A tryptophan on a β-strand, with two phenylalanines nearby, was the most distinctive residue of the site studied on this target, a family 5 glycosyl hydrolase from unclassified Alphaproteobacteria.

Target sequence: MVTNGVTLQGLDKQTARVFIIDAAIGQSIEFGNLKIIVRHCEKAPLADRQESMAFLTITEEKSKGSPENLFAGWMFASSPALSALDHPIYDVWVKECKTIKSP

Starting design, a helical minibinder of 87 residues: SEEIKRLIREIREILKEIEEEVDELLREGEEGEEGEEVRNAKRIVRIFRYLLEQLSQEEEEEGEEEMKSLLKDMKKMLKKLKRKLHQ

All structures and outcomes below were computed, and none was checked by experiment. The starting design, which could not be placed reliably on the target, was the first lead. Each trial was built on the current lead and compared with it, and mutations always refer to the binder.

In trial 1, mutant F48L was predicted to leave target binding about the same. The mutation replaced an aromatic ring in helix 2 with a smaller aliphatic side chain. Neither version had a well-defined binding mode, so little could be learned about the position, and the starting design was kept.

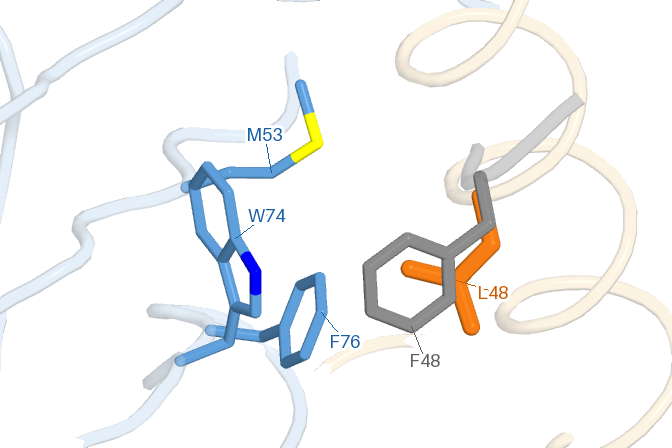
F48L near target Met53, Trp74 and Phe76, with the old side chain in gray, the new one in orange and target residues in blue. In every panel, a dashed line is a polar contact in that particular model; the text counts only contacts that most of the models share.

In trial 2, the L51N+Q54E variant seemed, by prediction, to bind less strongly than the current lead. Helix 2 lost a hydrophobic side chain and gained a negative charge. With placement uncertain both before and after, no contact could account for the decline.

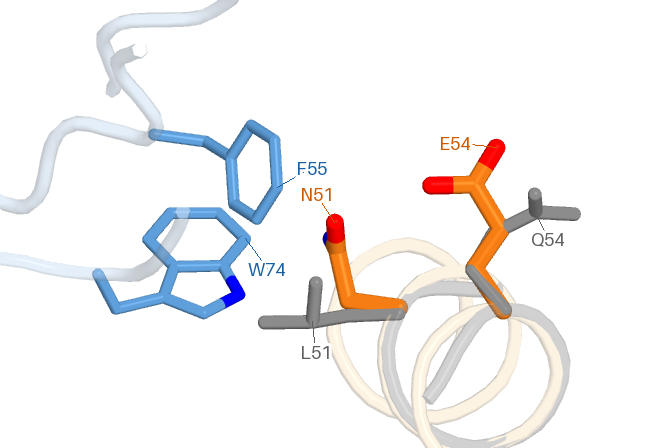
L51N+Q54E with target Phe55 and Trp74, the old binder superimposed on the new pose.

In trial 3, R43F improved the predicted affinity. The binder now settled into a defined position, with the new phenylalanine in helix 2 lying against target Leu46 and Arg49. A nonpolar ring probably suited the leucine better than a flexible, charged arginine, which may also have been repelled by Arg49. This variant became the current lead.

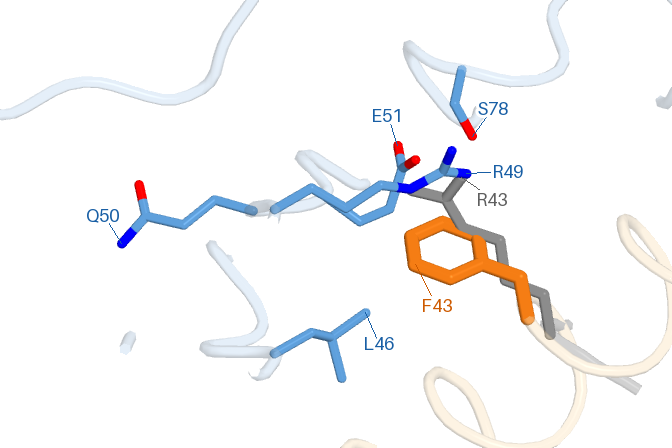
R43F with target Leu46, Arg49, Gln50, Glu51 and Ser78.

The prediction in trial 4 was that L51H would make binding much weaker. Binder Leu51 had rested on target Met53 and Trp74, and with histidine the complex lost its defined arrangement. A polar imidazole was presumably a poor fit between these hydrophobic side chains, as the asparagine of trial 2 may also have been.

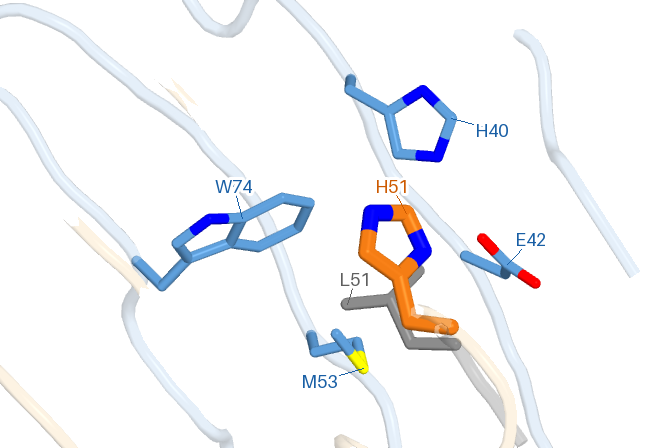
L51H with target His40, Glu42, Met53 and Trp74.

When F48V+K80P was modeled in trial 5, the complex was greatly destabilized. Binder Phe48 had contacted target Phe76, while Lys80 in helix 3 had only grazed target Leu82. The variant could not be placed reliably. Valine may have been too short to reach Phe76, and proline tends to disrupt helices, but the two effects could not be separated.

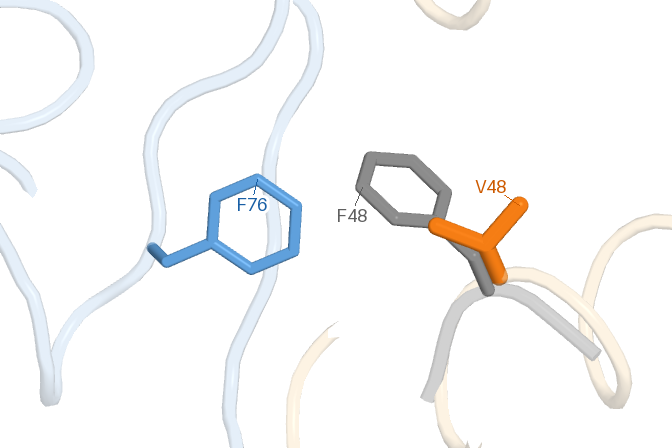
F48V with target Phe76, the variant superimposed on the earlier design's pose.

Once F43Q was made in trial 6, the predicted interaction was undermined. The contacts of binder Phe43 with target Leu46 and Arg49 gave way to an uncertain binding mode. Glutamine is uncharged, so removing the original arginine's charge was apparently not enough, and the nonpolar ring itself seemed to matter.

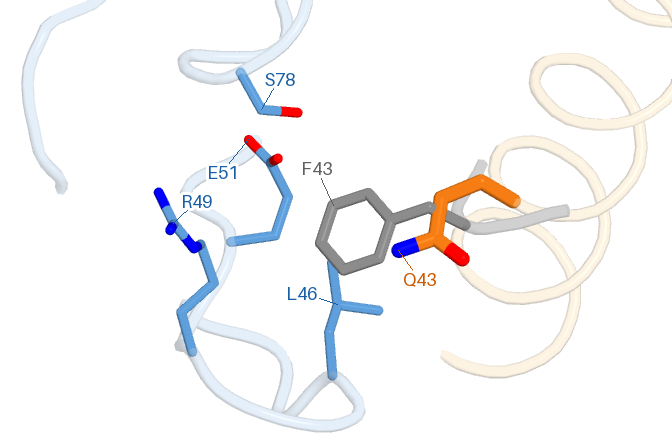
F43Q with target Leu46, Arg49, Glu51 and Ser78.

In trial 7, mutant F48Y+Q54D showed sharply diminished binding in the model, with no dependable placement. In the current lead, binder Phe48 met target Phe76 and binder Gln54 lay against target Glu42. Tyrosine added a hydroxyl at a hydrophobic contact, and aspartate put a negative charge where a glutamate could repel it. Either might have been responsible.

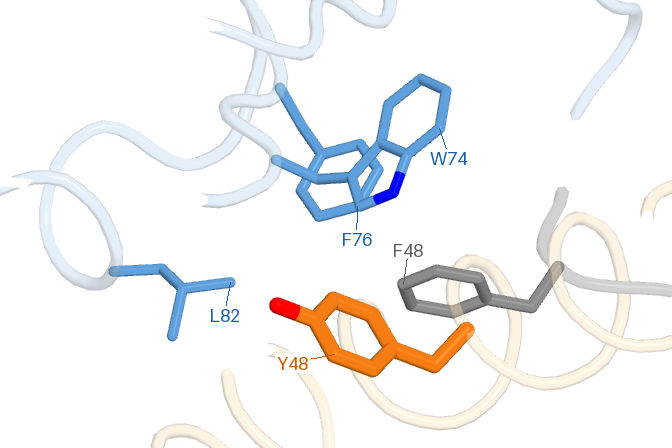
F48Y with target Trp74, Phe76 and Leu82.

The M77D variant of trial 8 was predicted to bind far less strongly than the current lead. Met77, in binder helix 3, had sat against target Phe76 and Leu82, and the aspartate version found no settled position. Burying a short, charged side chain there would probably cost hydration while giving up the methionine's hydrophobic contact.

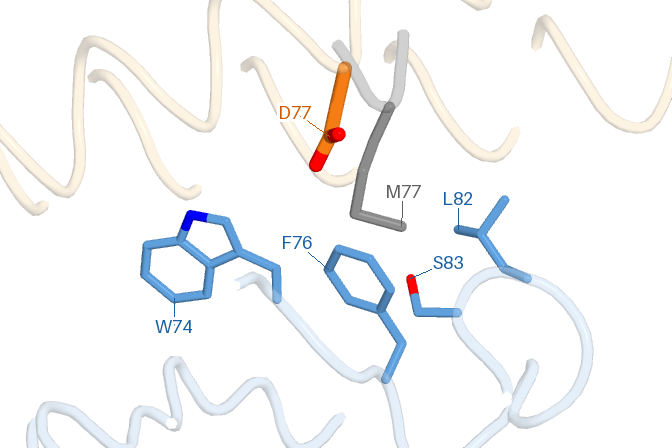
M77D with target Trp74, Phe76, Leu82 and Ser83.

In trial 9, L70I+D73V greatly weakened the computed affinity. Both original helix 3 residues had contacted target Phe55 and Trp74. Leu70 had also formed a backbone hydrogen bond with Trp74, while Asp73 touched target Gly73 and hydrogen-bonded to the Trp74 backbone. The variant had no well-defined binding mode. Valine cannot hydrogen-bond through its side chain, and both replacements are β-branched and less favorable in a helix, so both may have contributed.

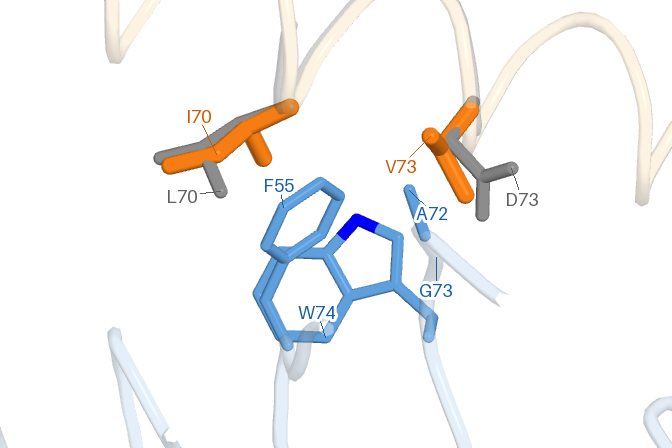
L70I+D73V with target Phe55, Ala72, Gly73 and Trp74, the variant superimposed on the earlier design's pose.

According to the prediction for trial 10, N40Q+S69A would make binding much stronger. Binder position 40 had no persistent target contact as either residue. Ser69 had only brushed target Phe55, whereas Ala69 packed against it, and binder Leu51 gained a contact with target Glu42. A small nonpolar side chain plausibly suited the ring, and both replacements favor helix formation, although neither was tested alone. The pair was carried forward with R43F.

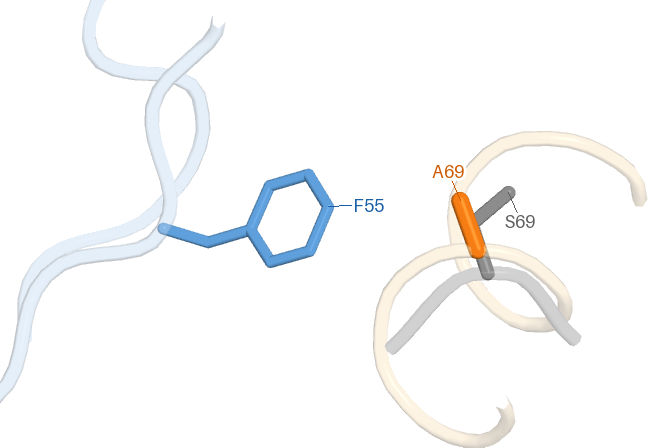
S69A with target Phe55.

Modeling D73M in trial 11 gave a strongly destabilized complex that could no longer be positioned with confidence. Binder Asp73 had lain along target Phe55, Gly73 and Trp74, hydrogen-bonding to the backbone of the last. Methionine could not supply that side-chain bond. Despite the aromatic neighbors, this spot appeared to need a short polar group.

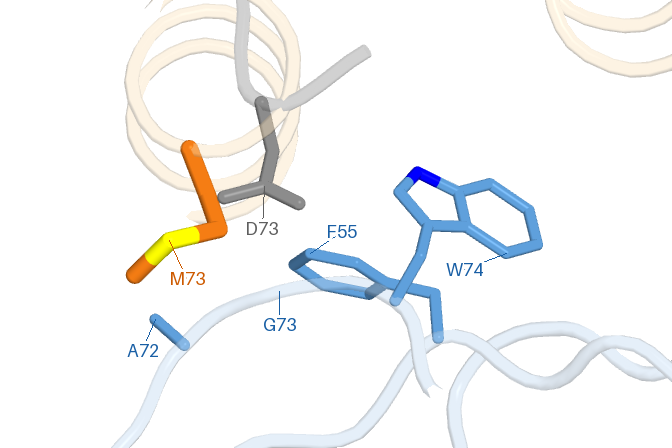
D73M with target Phe55, Ala72, Gly73 and Trp74.

With E58P+M77F in trial 12, the modeled interaction was severely undermined and the placement became uncertain. Binder Glu58 had been close to the like-charged target Glu42, but any relief from removing it may have been outweighed by a proline in helix 2. Phenylalanine, although hydrophobic, may also have been too rigid for the space that Met77 filled against target Phe76 and Leu82.

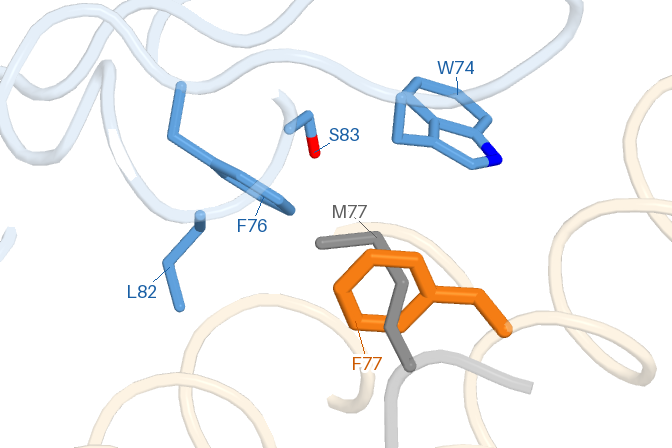
M77F with target Trp74, Phe76, Leu82 and Ser83.

In trial 13, mutant Y50D+A69F had greatly diminished predicted binding and no reliable docking position. Binder Tyr50 had covered target Glu42, Ala44 and Pro45 and hydrogen-bonded to the backbone of target Met1. Aspartate removed that broad surface and brought a negative charge near Glu42. At position 69, phenylalanine may have crowded target Phe55 where alanine had fitted. The share of each was unresolved.

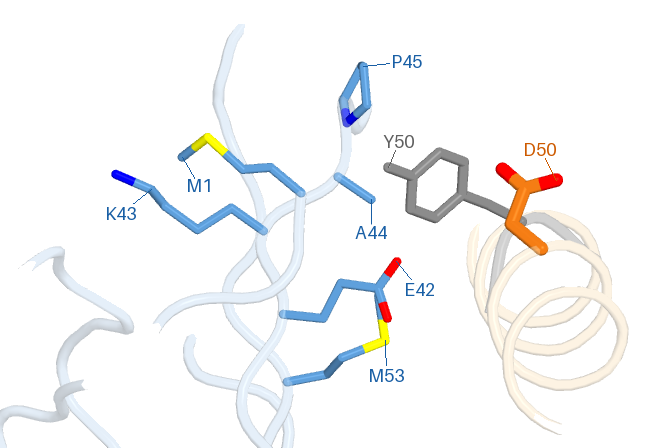
Y50D with target Met1, Glu42, Lys43, Ala44, Pro45 and Met53.

The F48I+Q54R variant of trial 14 appeared in the model to bind more strongly than the current lead. Ile48 retained the contact with target Phe76, and Arg54 added a salt bridge to the contact that glutamine had made with target Glu42. Binder Leu51 exchanged Glu42 for Phe76, binder Met74 gained contact with target Trp74, and Tyr50 lost its hydrogen bond to target Met1.

Charge complementarity was an attractive explanation, since both variants with an acid at position 54 had fared worse. Improved hydrophobic packing could also have contributed, however, and neither mutation was isolated. Both were carried into the current lead.

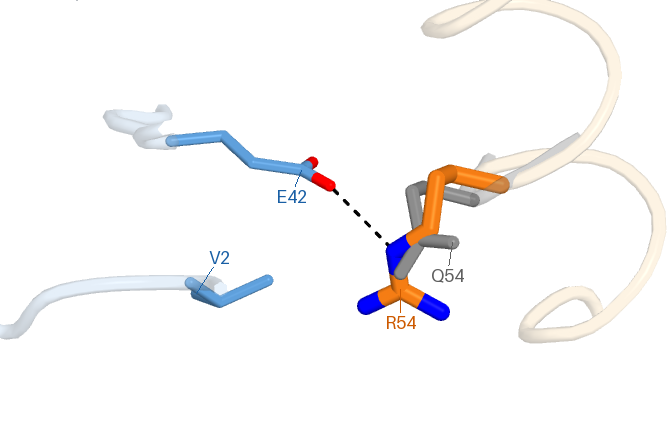
Q54R with target Val2 and Glu42.

In trial 15, I44M+R46K markedly weakened the predicted affinity. In helix 2, Met44 kept the isoleucine's contact with target Leu82 and also reached Phe76. Binder Arg46 had skimmed target Leu46 and Ala47, and lysine skimmed only Leu46. Elsewhere, binder Met74 lost contact with target Trp74. The longer methionine may have shifted the helices, but these modest changes did not readily explain so large a decline.

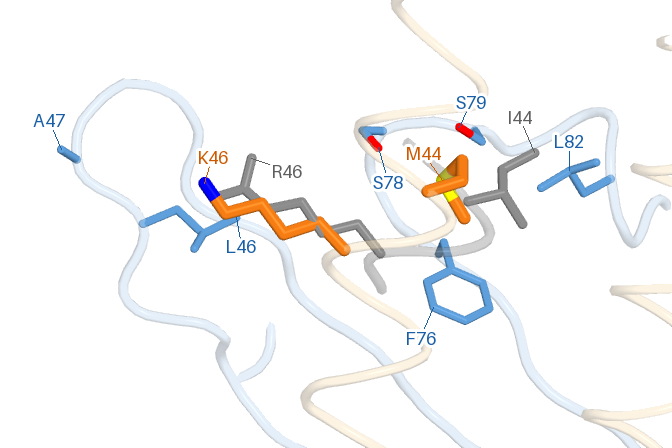
I44M+R46K with target Leu46, Ala47, Phe76, Ser78, Ser79 and Leu82.

The prediction in trial 16 was that R54N+L70F would make binding much weaker. Asn54 made no lasting target contact, so the salt bridge to Glu42 disappeared. Phe70 still met target Phe55 but lacked the leucine's packing and backbone hydrogen bond with target Trp74, perhaps because the larger ring displaced helix 3. Binder Ile44 gained contact with target Phe76, which evidently did not compensate. Either mutation could have dominated.

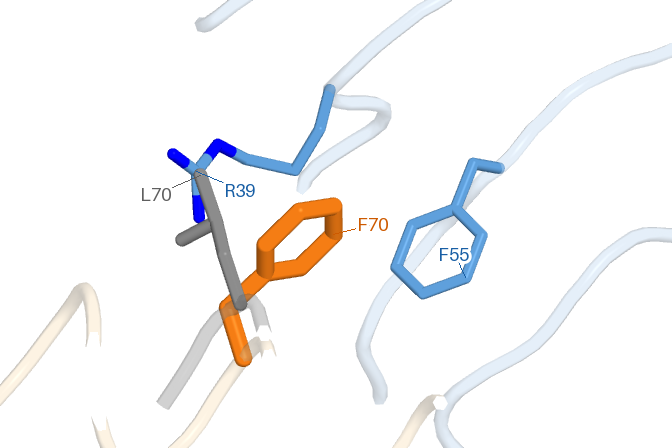
L70F with target Arg39 and Phe55, the old binder superimposed on the new pose.

When I14L+D73N was modeled in trial 17, the complex was destabilized. Position 14, in helix 1, had no consistent target contact before or after. Asn73 preserved the aspartate's contacts with target Phe55, Gly73 and Trp74, including the hydrogen bond, and also bonded to the backbone of target Ala72. The contacts therefore did not explain the result, which might have reflected the lost charge or altered packing within the binder.

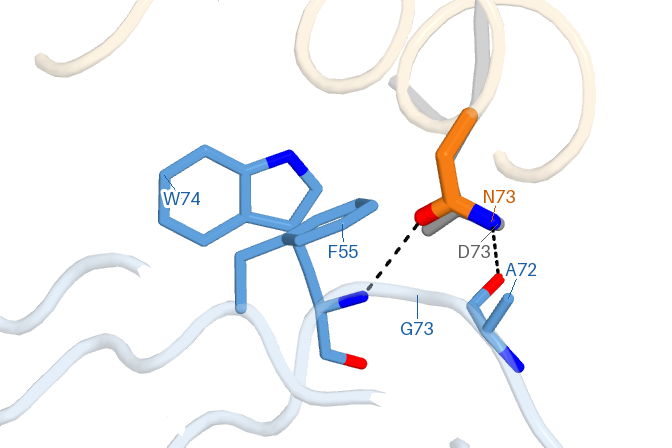
D73N with target Phe55, Ala72, Gly73 and Trp74.

The best design overall was that of trial 14, which carried N40Q+R43F+F48I+Q54R+S69A. It had a confidently modeled interface and was predicted to bind far better than the starting design.

Final sequence: SEEIKRLIREIREILKEIEEEVDELLREGEEGEEGEEVRQAKFIVRIIRYLLERLSQEEEEEGEEEMKALLKDMKKMLKKLKRKLHQ

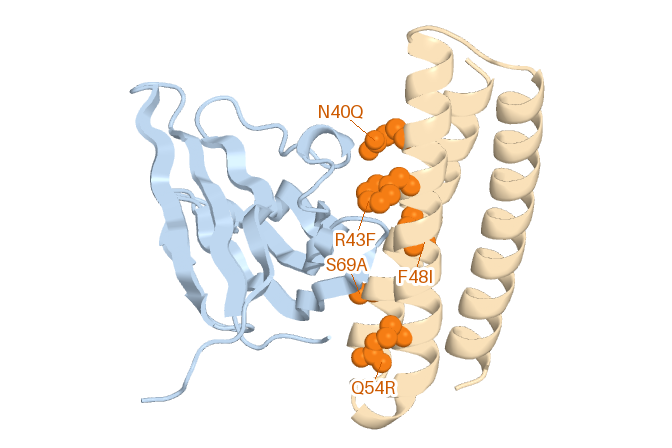
The final complex, with the target in pale blue, the binder in pale orange and side chains that differ from the start as orange spheres.

Taken together, the predictions favored a binder that covered the target's hydrophobic strand surface with nonpolar side chains from helices 2 and 3. Leu51, Leu70, Met74 and Met77 surrounded target Trp74, while Ile47, Ile48, Leu51 and Met77 met target Phe76, and Ile44 and Met77 covered target Leu82. Toward one edge, Phe43, Ile47 and Tyr50 lay against target Leu46. Single mutations gave the clearest support for phenylalanine over polar residues at position 43, leucine over histidine at 51, methionine over aspartate at 77, and aspartate over methionine at 73. The evidence for isoleucine at 48 and alanine at 69 came only from pairs, and Ile47 and Met74 were never varied.

The favored polar features were an aspartate at binder position 73, hydrogen-bonded to the backbone of target Trp74, and an arginine at 54, paired with target Glu42. The predictions argued against polar or charged groups in the hydrophobic patch and against nonpolar replacements for Asp73. Less certainly, because these changes came in pairs, they also disfavored acids facing Glu42, prolines within the helices, and bulky rings at positions 69, 70 and 77.